# A nanobody against excisionase

The starting design is a 126-residue nanobody whose three CDR loops rest against helices and loops of an excisionase from Pseudomonadota. All structures here are computed, so every effect on binding is a prediction, not a measurement.

Target sequence: MGNASQWVLIKRFAEITGYSENAVRHKVKGGVWVEGRVWRKAPDGRIFVNVAEFERWVESEPHAAAF

Starting nanobody: QVQLVESGGGLVQPGGSLRLSCVASGFTDKDIVYLLWGWFRQAPGKEREGLSRIKVVLSITTSYSDSVKGRFTISRDNAKNTVYLQMNSLKPEDTAVYYCARLELGSDADEPKLYWGQGTQVTVSS

The predicted pose of the binder on its target:
């Protein structure tokens, strides 16, 4: 139940963070976010982003080694 | 680029209070999509310890380490681009150099950027 809210469509993720939808798509295509961890594609082709994994990526080495 | 400057440290007696400030300047990012701004301390011979932070993604949330909960309060003044640490009921074990740190991700940035202040000394002694 609670974990379903971790994966959101690109539109919702953009609303949460302040990214444009195009900026999110570029991050997905750019390979910086690990597929299956930060984002995934559903069988219907829609792309989901995991908010918690995005935050973990922001705070992870090498960005924030000491944070 | 961002520069962080801490102030407000000094010598205080046990049970006293201090308020630290951390001012950020030199900013050029257009839109920040993730901001983490917080306080750390390091005493001689010890590892650096995270104390408190403000996280800004959709809404503002704060958190505290167990060692300072109930005694320390973090707050932010957006207009002054400043974060504060109100430290009450100070103890000798709070003696350390206090640092602020800021992690930000701009909407156009490929990666987050981490900034550290130079530190301000807090000494709690009778």
């Amino acid at each position: 139940m609670g974990n379903a809210s971790q994966w959101v469509l690109i539109k919702r993720f953009a609303e949460i963070t302040g990214y444009s939808e195009n900026a999110v798509r570029h991050k997905v295509k750019g390979g910086v976010w690990v597929e299956g961890r930060v984002w995934r594609k559903a069988p219907d082709g829609r792309i989901f982003v995991n908010v918690a994994e995005f935050e973990r990526w922001v705070e992870s080495e090498p960005h924030a080694a000491a944070f | 680029q961002v520069q962080l400057v801490e102030s407000g440290g000094g010598l205080v007696q046990p049970g006293g209070s201090l308020r630290l400030s951390c001012v950020a300047s030199g900013f050029t990012d257009k839109d920040i999509v993730y901001l983490l701004w917080g306080w750390f301390r390091q005493a001689p011979g010890k590892e650096r310890e995270g104390l408190s932070r403000i996280k800004v993604v959709l809404s503002i949330t704060t958190s505290y380490s167990d060692s300072v909960k109930g005694r320390f309060t973090i707050s932010r003044d957006n207009a002054k681009n400043t974060v504060y640490l109100q430290m009450n009921s100070l103890k000798p074990e709070d003696t350390a150099v206090y640092y602020c740190a800021r992690l930000e991700l701009g909407s156009d940035a490929d990666e987050p950027k981490l900034y550290w202040g130079q530190g301000t000394q807090v000494t709690v002694s009778s």

Numbering runs sequentially along each chain, not by an antibody scheme. The binder's Tyr34, Leu103, Leu105 and Pro112 cover a helical target surface comprising Phe54, Trp57 and Val58. Its Arg53 and Lys55 form salt bridges with target Glu59 and Glu55, respectively. The CDR3 backbone hydrogen-bonds to target Lys27, while the binder's Leu36, Phe40, Ala101, Leu103 and Leu114 gather around Phe67 in the target's tail.

## The target's tail

Carrying Arg53→His and Leu114→Met, the binder is predicted to bind like the starting design. His53 gives up the salt bridge to target Glu59 and leans on target Phe67, while Met114 adds target Ala64. Binder Lys55 picks up the abandoned glutamate, which may compensate. Neither substitution is kept.

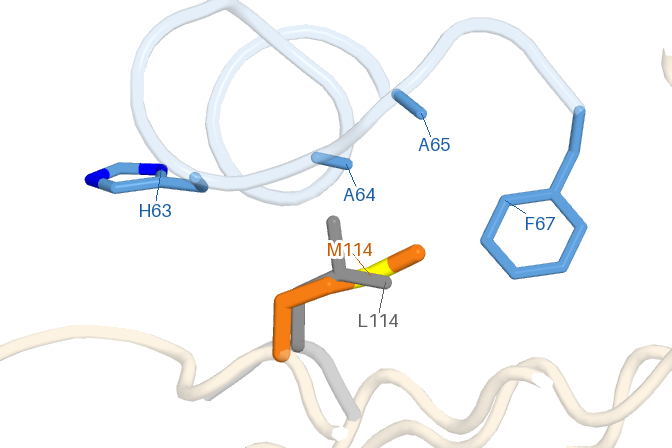
Leu114→Met, with the old side chain gray, the new one orange, and target His63, Ala64, Ala65 and Phe67 blue. In every panel, a dashed line is a polar contact in that particular model; the text goes by what most predictions agree on, which may be fewer bonds.

With Leu58→Asn and Leu114→Arg, the modelled grip is about the same, and the starting design stays. Asn58 still meets target Ile16. Arg114 retains target Phe67, reaches Ala64 and hydrogen-bonds to the Ala65 backbone, so its long aliphatic stem can apparently stand in for leucine.

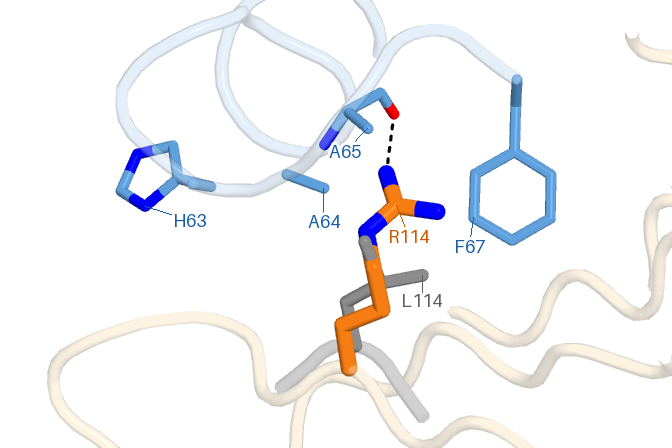
Leu114→Arg beside target His63, Ala64, Ala65 and Phe67.

## CDR3 and its neighbours

Ala101→Val, Glu111→Gln and Pro112→Leu make the binder stick far less tightly in the prediction. Previously, Ala101 met target Phe67, Glu111 grazed target Lys27 and His63, and Pro112 sat against target Trp57, Val58 and His63. The mutant cannot be placed reliably, so its contacts offer no explanation.

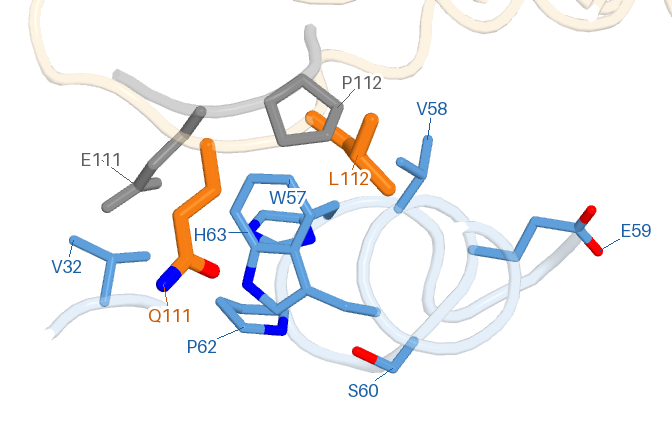
Pro112→Leu and Glu111→Gln, superimposed on the earlier design's pose, near target Val32, Trp57, Val58 and His63.

The predicted consequence of Gly106→Lys, Ser107→Glu and Glu111→Tyr is strengthened binding. Where serine only brushed target Tyr19 and Ala23, Glu107 lies against both and hydrogen-bonds to the side chain and backbone of target Ser20. Tyr111 settles onto target Val32, Trp57 and His63, a largely nonpolar patch suited to a ring. Lys106 makes no lasting contact. Credit cannot be apportioned, and all three carry forward as the best design so far.

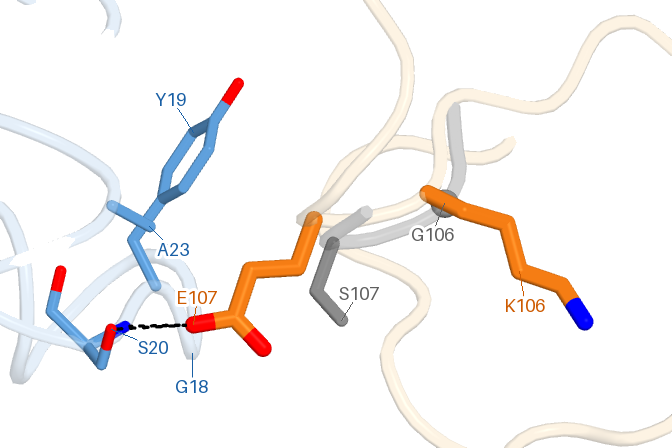
Ser107→Glu and Gly106→Lys with target Gly18, Tyr19, Ser20 and Ala23.

Versus the best design so far, Leu36→Ser with Leu103→Arg is predicted to bind worse. Both leucines touched target Phe67; neither replacement does, and binder Ala101 loses it too. Arg103 gains a salt bridge to target Glu59 and a hydrogen bond to the Glu61 backbone, apparently too little to repay the lost hydrophobic cover.

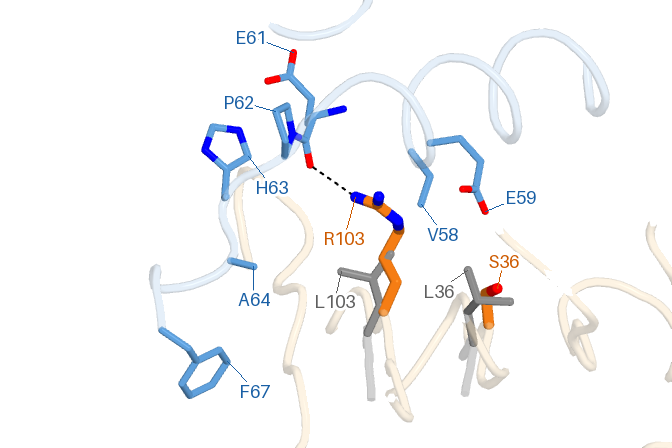
Leu103→Arg and Leu36→Ser with target Val58, Glu59, Glu61 and Phe67.

Carrying Val33→Thr, Ala109→Trp and Pro112→Ile, the binder is expected to bind far worse. Thr33 keeps target Tyr19 but loses Thr17 and Gly18, while Trp109 preserves its backbone bond to target Lys27. Ile112 leaves target Trp57 and Val58 for Glu61 and Ala64, and binder Arg53 loses its salt bridge. Removing the rigid proline may let CDR3 shift.

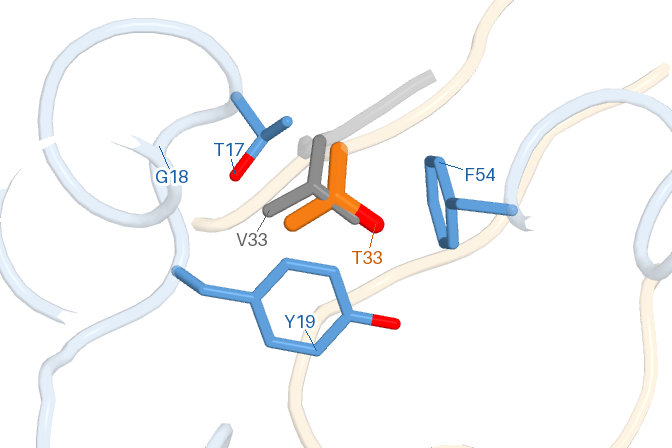
Val33→Thr with target Thr17, Gly18, Tyr19 and Phe54.

With Leu105→Lys, Pro112→Val and Leu114→Ile, the computed grip is worse. Lys105 loses target Phe54, an aromatic surface better suited to leucine. Val112 slips from target Trp57 and Val58 just as isoleucine did, and CDR3's backbone bonds to target Lys27 disappear. Ile114 touches more of the target's tail without rescuing the mutant.

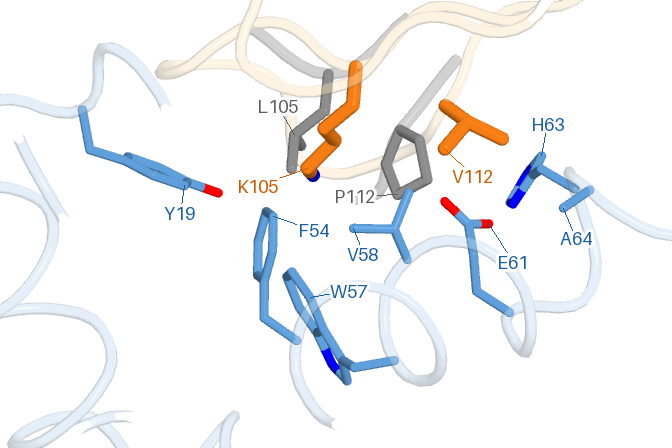
Pro112→Val and Leu105→Lys with target Phe54, Trp57, Val58, Glu61 and His63.

Put simply, Asp110→Gly and Tyr111→Gly are predicted to make the binder stick far less tightly. Gly110 retains the backbone bond to target Lys27, but Gly111 loses target Val32 and His63 and scarcely reaches Trp57. The missing ring is a likely cause, although consecutive glycines may also loosen the loop.

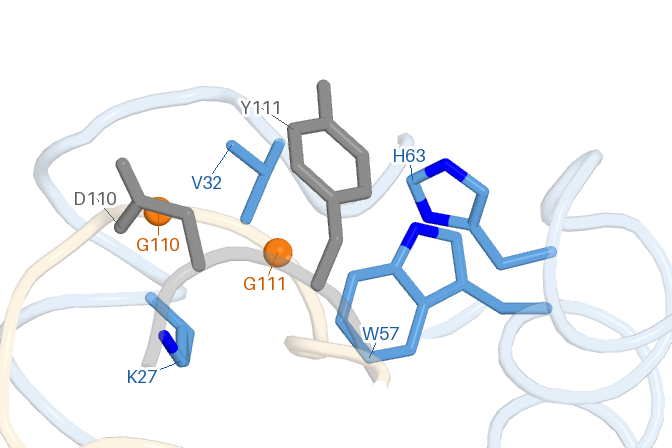
Tyr111→Gly and Asp110→Gly with target Lys27, Val32, Trp57 and His63.

The computed consequence of Leu105→Tyr and Glu107→Trp is greatly weakened binding. Tyr105 keeps leucine's partners and adds target Val58 and a hydrogen bond to target Trp33. Trp107 still covers target Tyr19 and Ala23 but forfeits the bonds to Ser20; its backbone now binds target Lys27, while that of binder Asp110 lets go. Lost polar pairing or excess bulk could be responsible.

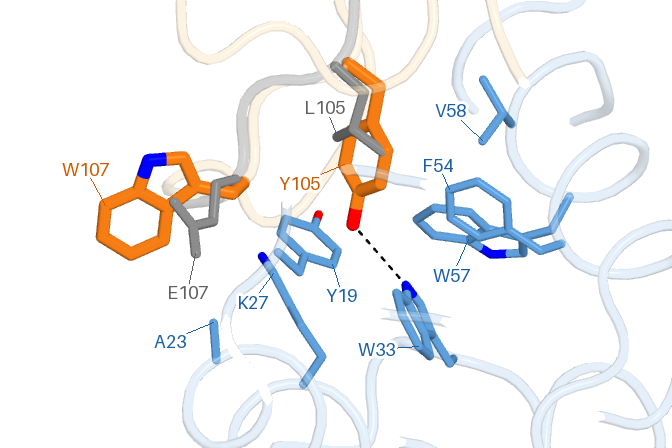
Glu107→Trp and Leu105→Tyr with target Tyr19, Ala23, Lys27, Trp33 and Trp57.

## CDR2 and the central helical surface

Versus the best design so far, Leu58→Pro with Ala109→Trp is predicted to bind better, and both are kept. Leucine touched only target Ile16, whereas Pro58 also meets target Thr17 and Glu55 and may stiffen CDR2. Trp109 makes the same backbone bond as alanine, so the contacts do not explain any contribution from its ring.

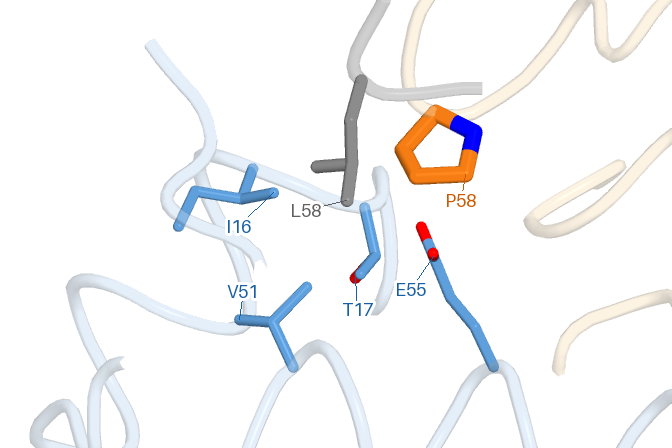
Leu58→Pro with target Ile16, Thr17, Val51 and Glu55.

Carrying Arg53→His, Pro58→Leu and Tyr111→Asn, the binder is modelled as binding far worse. His53 again trades its salt bridge for target Phe67, and Leu58 exchanges target Thr17 for Val51. Asn111 holds none of tyrosine's partners. Since histidine was tolerated in an earlier combination, suspicion falls more on the lost tyrosine and proline.

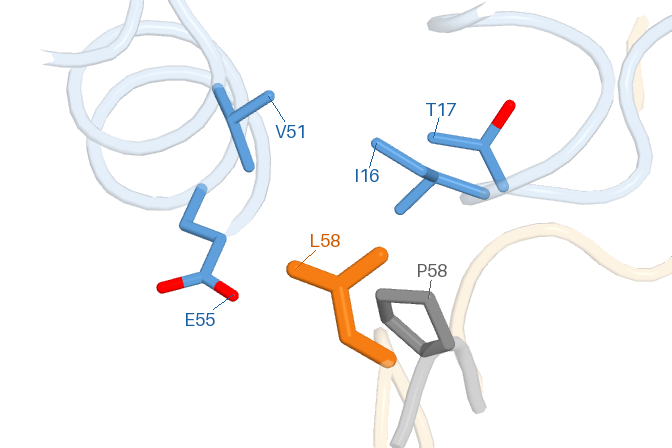
Pro58→Leu with target Ile16, Thr17, Val51 and Glu55.

With Tyr111→Trp and Leu114→Ser, the predicted grip is about the same, and neither is adopted. Trp111 still covers target Val32, Trp57 and His63, suggesting that either aromatic serves. Ser114 replaces contact with target Phe67 by a hydrogen bond to the target's His63 backbone.

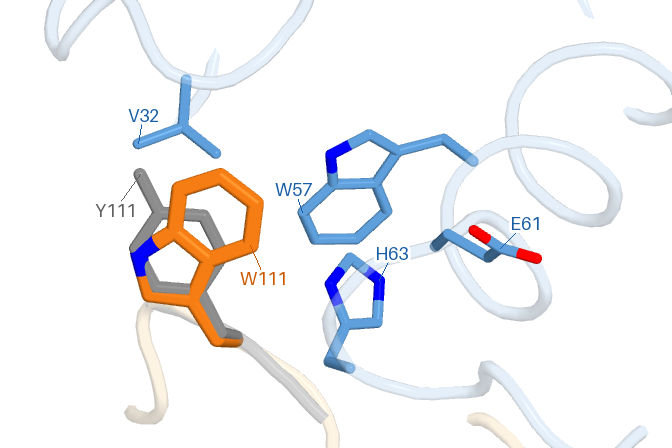
Tyr111→Trp with target Val32, Trp57, Glu61 and His63.

Tyr34→His, Leu103→Tyr and Leu114→Glu are expected to make the binder stick far less tightly. His34 keeps the hydrogen bond to target Glu59 but loses Glu55. Tyr103 and Glu114 hydrogen-bond to the target's Val58 backbone and His63, respectively, yet both release target Phe67, as does binder Ala101. Although binder Arg53 now touches that ring, polar replacements again seem a poor exchange for its hydrophobic neighbours.

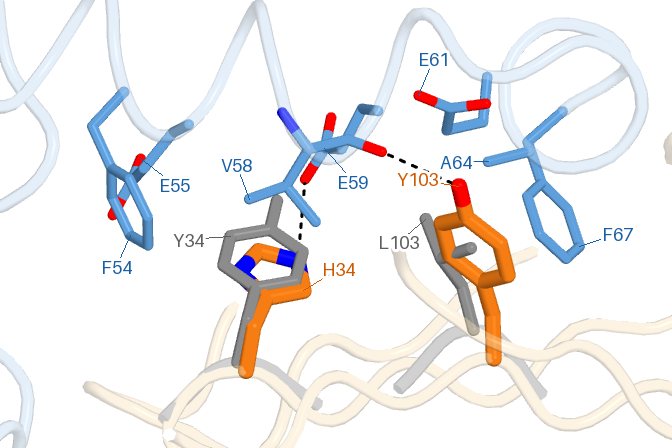
Leu103→Tyr and Tyr34→His with target Glu55, Val58, Glu59, Ala64 and Phe67.

The modelled consequence of Val57→His and Ser59→Gly is strengthened binding, making this the best design so far. Valine merely grazed target Thr17; His57 rests on it and hydrogen-bonds to its backbone, though binder Pro58 loses target Glu55. Position 59 has no stable target contact before or after, but glycine may help the loop turn.

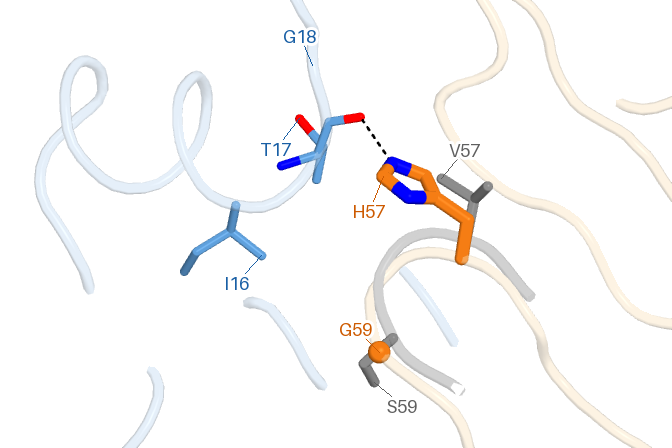
Val57→His and Ser59→Gly with target Ile16, Thr17 and Gly18.

Versus that design, His57→Pro with Pro58→Phe is predicted to bind worse. Pro57 cannot donate a hydrogen bond and only skims target Ile16 and Thr17. Phe58 keeps target Ile16 but loses Thr17, so the looser hold on that threonine plausibly explains the decline.

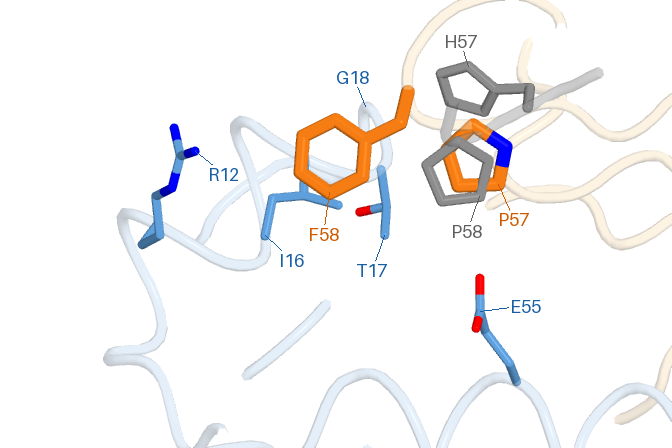
Pro58→Phe and His57→Pro with target Arg12, Ile16, Thr17, Gly18 and Glu55.

## CDR1 alongside CDR3

Carrying Gly38→Phe and Glu107→Thr, the binder is expected to bind worse than the best design so far. The shorter Thr107 retains target Tyr19 but loses Ala23 and the bonds to Ser20. Gly38 lightly touched target Phe67; Phe38 finds no consistent partner, and binder Leu36 loses that ring too. Either substitution could contribute.

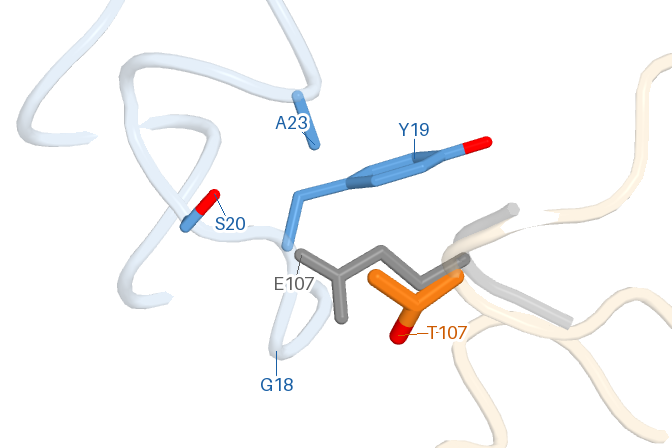
Glu107→Thr with target Gly18, Tyr19, Ser20 and Ala23.

With Tyr34→Trp and Ala101→Leu, the computed grip is worse. Trp34 retains most of tyrosine's contacts, including the hydrogen bond to target Glu59, and Leu101 still meets target Phe67. Binder Phe40, Lys55 and His57 each lose some packing, so the larger side chains may disturb how the nanobody sits.

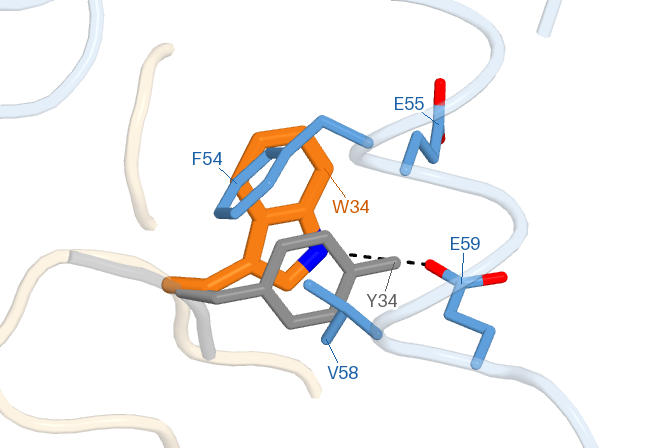
Tyr34→Trp with target Phe54, Glu55, Val58 and Glu59.

## The whole interface

The best design overall carries Val57→His, Leu58→Pro, Ser59→Gly, Gly106→Lys, Ser107→Glu, Ala109→Trp and Glu111→Tyr. It is predicted to bind far better than the start, with a confidently modelled interface.

Final nanobody: QVQLVESGGGLVQPGGSLRLSCVASGFTDKDIVYLLWGWFRQAPGKEREGLSRIKVHPGITTSYSDSVKGRFTISRDNAKNTVYLQMNSLKPEDTAVYYCARLELKEDWDYPKLYWGQGTQVTVSS

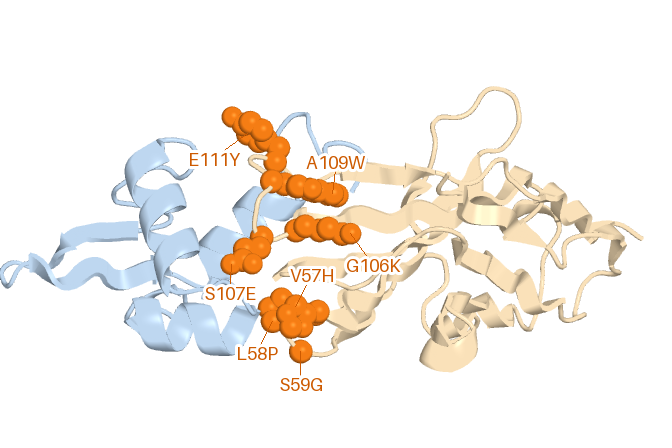
The final complex, with the target pale blue, the binder pale orange, and side chains that differ from the start as orange spheres.

The predictions favor a hydrophobic centre: binder Tyr34, Leu103, Leu105 and Pro112 over target Phe54, Trp57 and Val58, with binder Leu36 and Ala101 helping enclose target Phe67. Around it, they favor tyrosine or tryptophan at binder position 111, glutamate at 107 to hydrogen-bond with target Ser20, and histidine and proline at 57 and 58 against target Thr17. Binder position 114 appears more forgiving, accepting methionine, arginine or serine.

Because substitutions came in groups, these preferences remain inferences. The predictions argue against replacing the binder's Pro112, removing its ring at 111, or putting charged or bulkier residues at 103 and 105, even when doing so creates a new hydrogen bond or salt bridge.